The starting design was a 64-residue minibinder modelled against a transglycosylase from Caudoviricetes. All structures and binding outcomes described here were computed, and none was measured in an assay.

Starting design: MPRGFRGLTPEELREQVRSFAEENDPTDDEAIVFLTMALDDAETAGDPELAEAARQLLAEVRSR

Target: MMEFDRNTAKALQESLNAAGFNCGTPDGIWGKNSQAALEASYKQYDIAWSGNKNVNDEFVTKTKKIAKDLQQTDDGGWLMSCMAFETGRTFSPTIQNGAGAQYFGLVQFGSMAMQDIGVTKAQLLAMTAVQQLDCVYKYFKPYTGKLYDLTSCYMRILWPVGVTKPNSYVMWDKNIPSQAKAYEQNRGLDVDKDGKITRAEVGTTIWKIYGEGLLIKNRKKIA

Structure prediction before any mutation:
């Protein structure tokens, strides 16, 4: 079940139509015509983000295997989209995005994550992107069977206690003093600007990344 | 991007833990996950005072 916002759905419908996968009128309503068009497109184009310039066939194949081993119901596009978001669409195994904090690589591995998977920072930063997918598997493995939608996958990275929470779960409320710093640091995730960041709003953001990755221009042609 | 515990004082961490407990009625396993997240943020940010506070809270949960 796709959870695209209207603008994301419309852009994807337009992309599919332009490539010959008829969605009908691009109205931003993701219905069964849009879904059938997307499903047909997989005969000619690989999964979300498979066409990124820094991603090769081995990376895509390995990501699909990881998704299967984690018992995810998707095709690997959820993991691709999480890594696209965390790396600023570069898929760099060495990128550091935490404003000086020691977060690195495909899922922005932190200190405890590196310890838990048994690698040093130096070992992690010496890996190719394909090699680092072994670390990505180990990172997610304790959540096997719990990563039941795109949002739960991203919650493992962002706020692990939220993986199994309902979408109504409020992560940070600017009006609760102990949470105000976290709210301000993550203000961009407050989609409806009500001063609360919910699991649902995080979902809105990561679904935009998935929809972007599904645009034909971002997928590798396979047939 | 900071995840939610970066820049807290130890007292602000305790308040966040209290708020989480009140709103979620967590099991010990959930409390351990939450505090492990705080320890990770603190260690990753290079904040030893916050990391020590998180470790102390983890030890308390694990001992009960």
């Amino acid at each position: 079940m796709m959870e695209f916002d209207r603008n994301t759905a419309k852009a994807l419908q337009e992309s599919l139509n332009a490539a010959g996968f008829n969605c009908g009128t691009p109205d931003g309503i993701w219905g069964k015509n849009s879904q059938a068009a997307l499903e047909a497109s997989y005969k000619q184009y690989d999964i979300a983000w498979s066409g990124n310039k820094n991603v090769n066939d081995e990376f895509v194949t390995k990501t699909k295997k990881i998704a299967k081993d984690l018992q995810q119901t998707d095709d690997g596009g959820w993991l691709m989209s999480c890594m696209a978001f965390e790396t600023g669409r570069t898929f760099s195994p060495t990128i550091q995005n935490g404003a000086g904090a020691q977060y690195f690589g495909l899922v922005q591995f932190g200190s405890m994550a590196m310890q838990d998977i048994g690698v040093t920072k130096a070992q992690l930063l010496a890996m190719t992107a394909v090699q680092q997918l072994d670390c990505v598997y180990k990172y997610f493995k304790p959540y096997t069977g719990k990563l039941y939608d795109l949002t739960s996958c991203y919650m493992r990275i962002l706020w692990p206690v939220g993986v199994t929470k309902p979408n109504s779960y409020v992560m940070w409320d600017k009006n609760i003093p102990s949470q105000a710093k976290a709210y301000e640091q993550n203000r961009g995730l407050d989609v409806d600007k009500d001063g609360k960041i919910t699991r649902a709003e995080v979902g809105t953001t990561i679904w935009k990344i998935y929809g972007e990755g599904l645009l034909i221009k971002n997928r590798k042609k396979i047939a | 991007m900071p995840r939610g515990f970066r820049g807290l004082t130890p007292e602000e961490l305790r308040e966040q833990v209290r708020s989480f407990a009140e709103e979620n009625d967590p099991t010990d396993d959930e409390a351990i996950v939450f505090l492990t997240m705080a320890l990770d943020d603190a260690e990753t940010a290079g904040d030893p005072e916050l990391a020590e506070a998180a470790r102390q809270l983890l030890a308390e949960v694990r001992s009960r």

Residues numbered up to 64 are the binder's, and every target residue mentioned has a higher number. The binder's N-terminal loop laid R3 against L158 and F5 against W159, while its backbone hydrogen-bonded to Q185 and K181. Helix 1 paired E12 with K181, hydrogen-bonded through Q16 and S19 to S178 and Q179, and rested F20 on V161. Helix 2 covered the hydrophobic W159, P160 and V161 patch with V33, F34 and M37, then reached Y103, S111 and M112 with D40, D41 and T44. Each step was compared with the reference, meaning the best design so far.

Step 1 swapped a single loop residue, F5Y, and the variant probably bound far worse, by prediction. F5 had lain against W159, whereas the tyrosine variant could not be placed reliably on the target. The added hydroxyl may have been costly to bury without a hydrogen-bond partner.

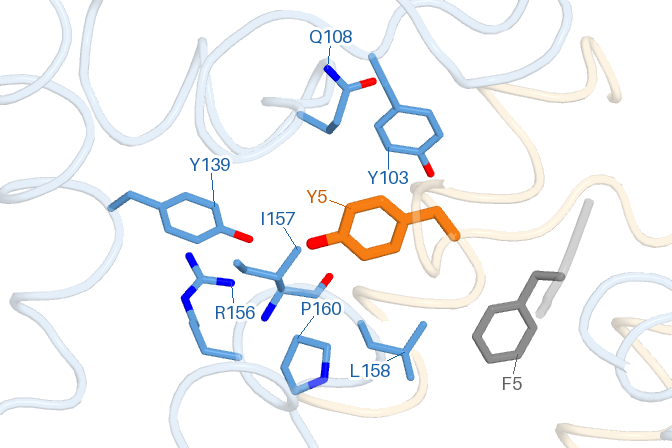
F5Y laid onto the earlier pose, with the old side chain gray, the new one orange and target residues, including Y103, I157 and L158, blue. In every panel, a dashed line is a polar contact in that particular model; the text follows the consensus of the predictions, so the two can differ.

With M1N, G7Y and D41I in step 2, predicted binding appeared greatly diminished. M1 had grazed N97 and N186, the G7 backbone had bonded to K181, and D41 had bonded to Y103. No dependable pose emerged. Isoleucine cannot replace aspartate's side-chain hydrogen bond, and tyrosine restricts a loop more than glycine does, but no single swap could be blamed.

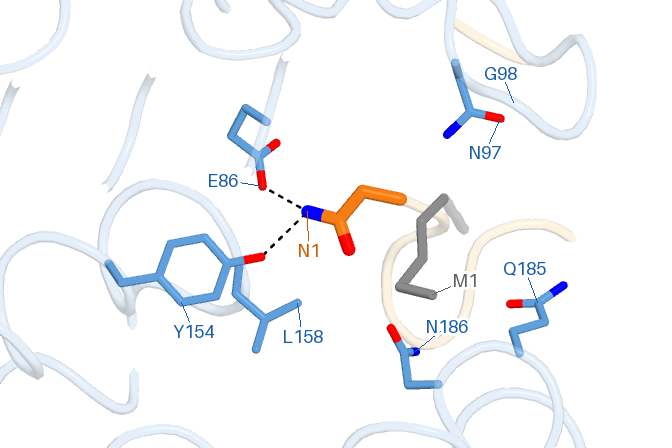
M1N, with target residues including N97, L158 and N186.

With R6W and S19T in place at step 3, the modelled binder plausibly bound better. W6 kept the backbone bond to Q185 and added packing against A101, while T19 hydrogen-bonded to S178 where serine had bonded to Q179. Either the added surface or the redirected hydroxyl could have helped. Both swaps entered the reference.

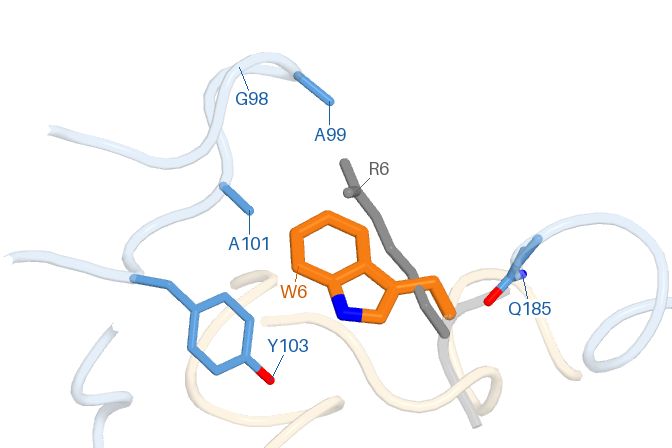
R6W, with target residues including A101, Y103 and Q185.

The P2I and G4L variant of step 4 was predicted to bind far worse. P2 had rested on Y103 and the G4 backbone had bonded to Q185, but the variant's placement was uncertain. Proline and glycine both have unusual backbone preferences, so replacing them may have disturbed the loop's shape.

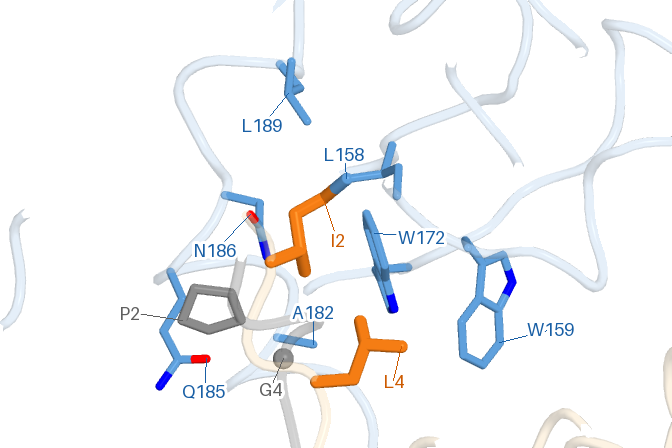
G4L and P2I, with target residues including W159, W172 and Q185.

In the presence of F5Q, at step 5, computed binding appeared sharply reduced. The phenyl ring that had met W159 was gone, and no convincing pose remained. Together with F5Y, this suggested that the site preferred a wholly nonpolar side chain.

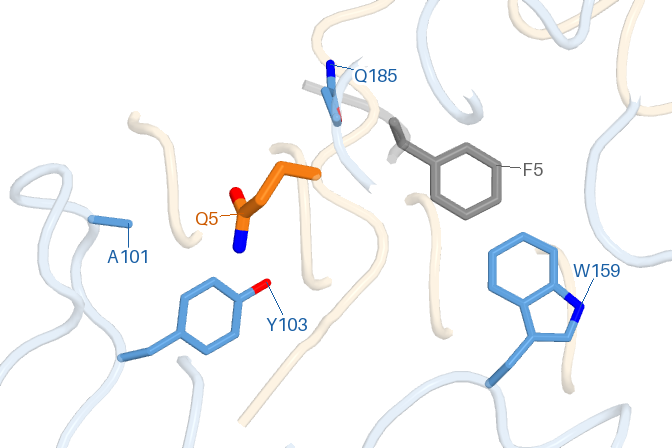
F5Q laid onto the earlier pose, with target residues A101, Y103, W159 and Q185.

Step 6 put M1F, G4R and E43K in place, and the binder was expected to bind far worse. R4 reached W159, W172 and the L158 backbone, and K43 met M112 and Q115 where glutamate had made little contact. However, F1, now against Y103 and Q108, lost methionine's backbone pairing with Q108. Position 4 lost its bond to Q185, and R3 lost its bonds to the I157 and L158 backbone. These losses apparently outweighed both the new contacts and the removal of R3 from the like-charged R156.

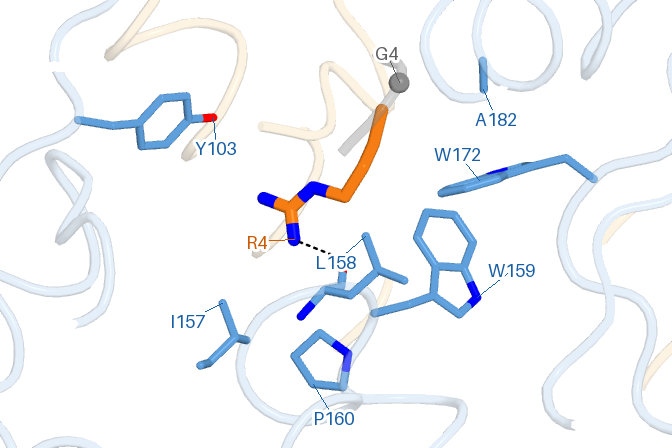
G4R, with target residues including L158, W159 and W172.

The Q16L variant of step 7 probably bound far worse, as modelled. Q16 had lain against S178 and hydrogen-bonded to its backbone, and the variant had no trustworthy pose. Leucine is similar in size but lacks the amide, which pointed to that polar contact as important.

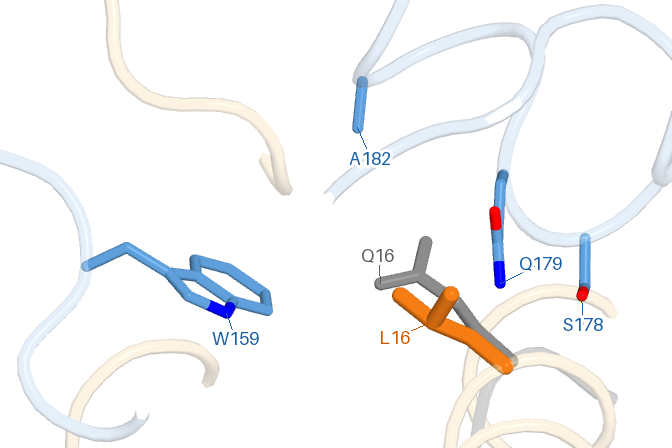
Q16L, with target residues W159, S178, Q179 and A182.

With M1Q, W6R and D40E in step 8, predicted binding appeared enhanced. Q1 kept the backbone pairing with Q108 and touched I157 as well as L158. Restoring R6 gave up A101 but preserved the bond to Q185. E40 bonded to the backbone of M112 and A113, rather than S111 and M112, and added packing against Y103 and G110. Glutamate's extra reach may have suited the backbone amides at the start of that target helix, although its effect was not isolated. All three swaps were carried forward alongside T19.

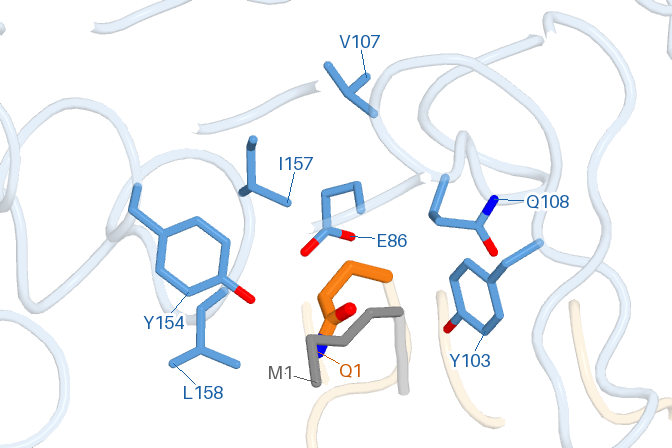
M1Q, with target residues including Q108, I157 and L158.

With R6L, E12D and N24M in place at step 9, the computed binder plausibly bound far worse. Previously R6 had bonded through its backbone to Q185, E12 had formed a salt bridge with K181, and N24 had only brushed K165 and Y169. The shorter aspartate may have struggled to reach K181, but without a reliable pose the cause stayed open.

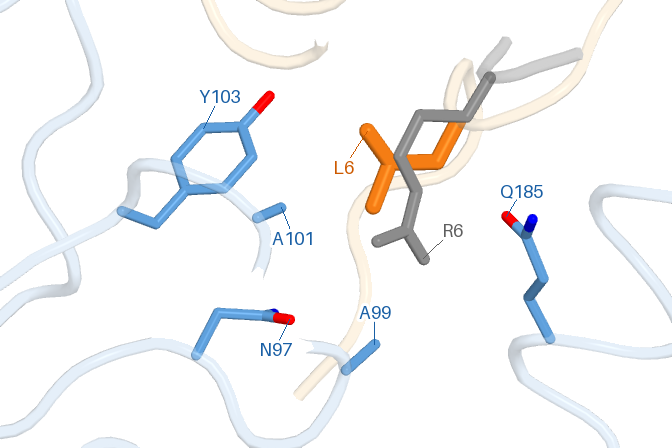
R6L, with target residues including A101, Y103 and Q185.

The P2I and T44S variant of step 10 was predicted to bind about as well as the reference, which was kept. I2 left proline's partners, N97 and Y103, for Q185 and N186. S44 exchanged threonine's bonds to S111 for bonds to the Q102 backbone. Elsewhere E43 engaged S111 and F34 reached V161, while E30 lost its salt bridge to K165. That a pose survived P2I here cast suspicion on G4L in step 4, though the backgrounds differed.

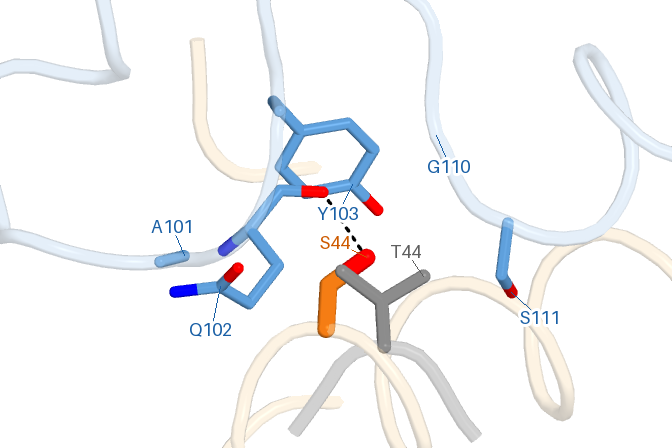
T44S, with target residues including Q102, Y103 and S111.

In the presence of Q1L, F5H and R6L, at step 11, modelled binding appeared much weaker. The original residues had engaged Q108, I157, L158, W159 and Q185, and the variant found no clear position. A more polar ring at position 5 fitted the earlier losses there, but either leucine could also have contributed.

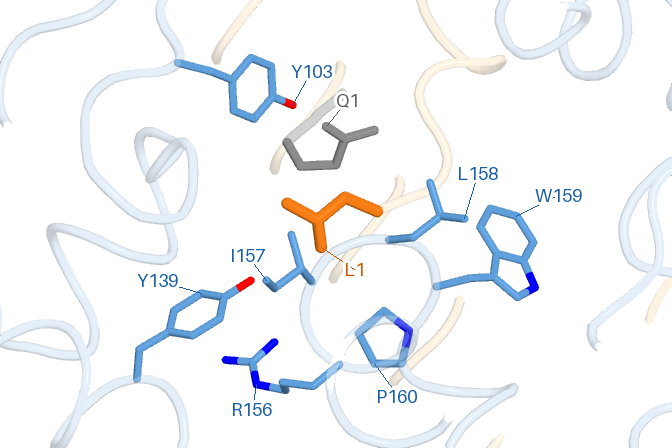
Q1L laid onto the earlier pose, with target residues including I157, L158 and W159.

Step 12 put E15N and N24Y in place, and the binder was expected to bind far worse. No reliable pose was found, yet E15 had only skimmed S178, and N24 had scarcely met K165 and Y169. The contacts did not explain so large a loss.

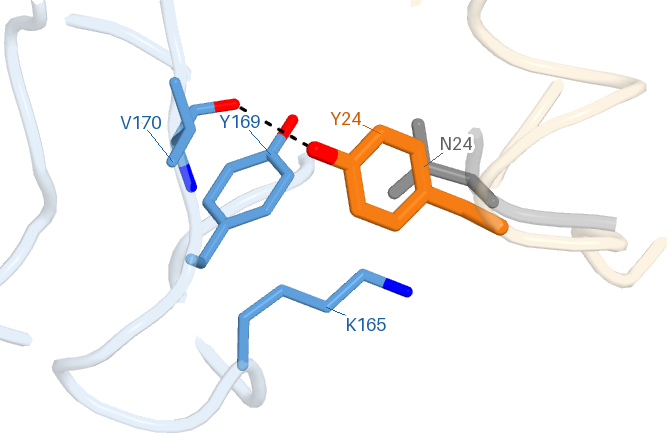
N24Y, with target residues K165, Y169 and V170.

The M37F variant of step 13 probably bound far worse, by prediction. Methionine had spanned W159, P160 and V161, whereas phenylalanine missed V161. R3 also moved away from R156, with no evident rescue. A flexible chain seemingly followed this hydrophobic surface better than a rigid ring did.

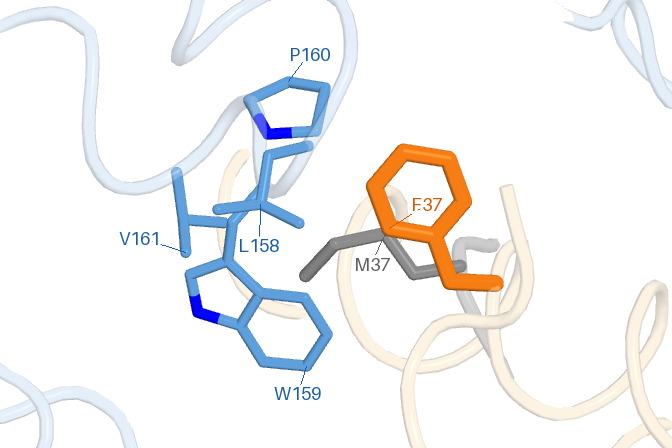
M37F, with target residues L158, W159, P160 and V161.

With Q1L, F34M and M37Y in step 14, computed binding appeared greatly diminished. Q1 had held the loop at Q108, I157 and L158, while F34 and M37 had shared the W159 patch. The variant could not be placed with confidence. Another ring at position 37 was a reasonable suspect, though the other swaps could not be excluded.

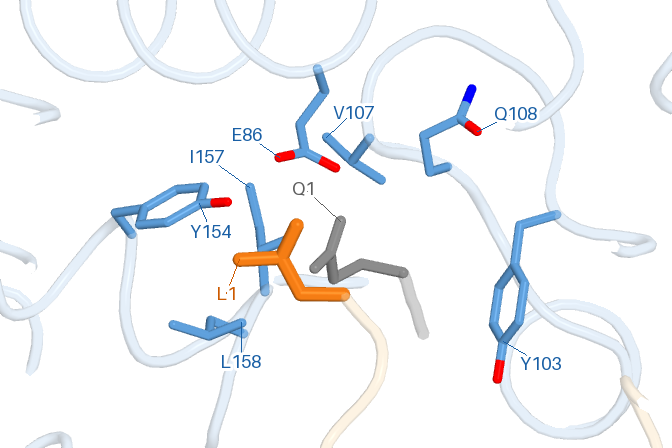
Q1L laid onto the earlier pose, with target residues including E86, Q108 and L158.

With T44S alone in place at step 15, the modelled binder plausibly bound better, and it became the reference. S44 again bonded to the Q102 backbone and stayed against Q102 and Y103, leaving S111 to E43. D41 gained a backbone bond to Y103, while the salt bridge from E30 to K165 was lost. Removing threonine's methyl group may have let this end of the helix settle more closely. The comparison also implied that P2I had cancelled the benefit in step 10.

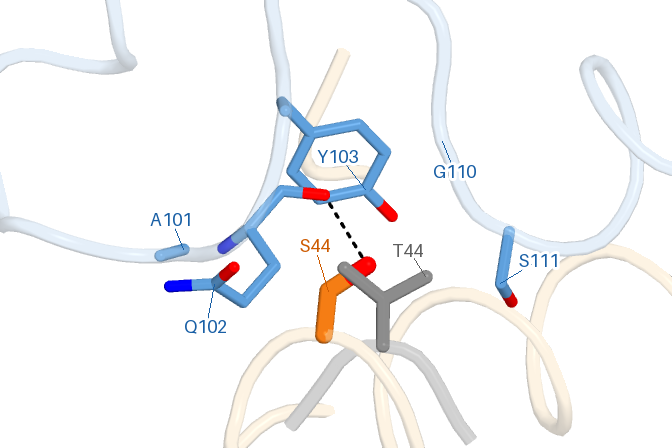
T44S, with target residues A101, Q102, Y103, G110 and S111.

The Q1M, E23L and E40D variant of step 16 was predicted to bind far worse, and its pose shifted. M1 lost glutamine's backbone pairing with Q108, L23 met P142 where glutamate had bonded to Q179, and D40 paired with K181 instead of the S111 to A113 backbone. P2 left N97, and R3 traded its L158 bond for contact with Y103. Since earlier references had accommodated M1 and D40, E23L was a plausible but unproven cause.

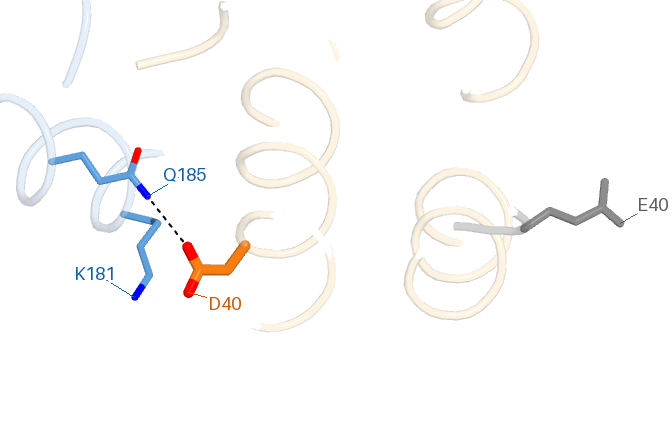
E40D, with the old binder laid onto the new pose and target residues K181 and Q185.

The best design was that of step 15, which carried M1Q, S19T, D40E and T44S. It was predicted to bind far better than the start, with a confidently modelled interface.

Final design: QPRGFRGLTPEELREQVRTFAEENDPTDDEAIVFLTMALEDAESAGDPELAEAARQLLAEVRSR

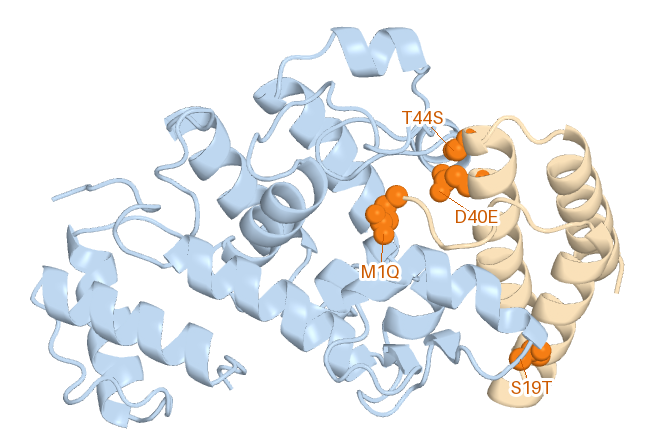
The final complex, with the target pale blue, the binder pale orange and side chains that differ from the start as orange spheres.

Overall, the predictions favored a binder that covered the target's W159, P160 and V161 with nonpolar side chains, particularly phenylalanine at 5 and flexible methionine at 37, supported by F20, V33 and F34. They favored an N-terminal loop that retained P2 and G4 and kept its hydrogen bonds to Q108, I157, L158 and Q185. Along helix 1, the preferred design offered Q16 and T19 to S178, E23 to Q179 and E12 to K181, though only Q16 was tested alone. On helix 2 it directed a long acidic side chain at 40 toward the S111 to A113 backbone, D41 toward Y103 and a small serine at 44 toward Q102. The predictions argued against polar groups at 5, aromatic rings at 37, leucine at 16 and, less directly, bulky residues in place of the loop's glycines.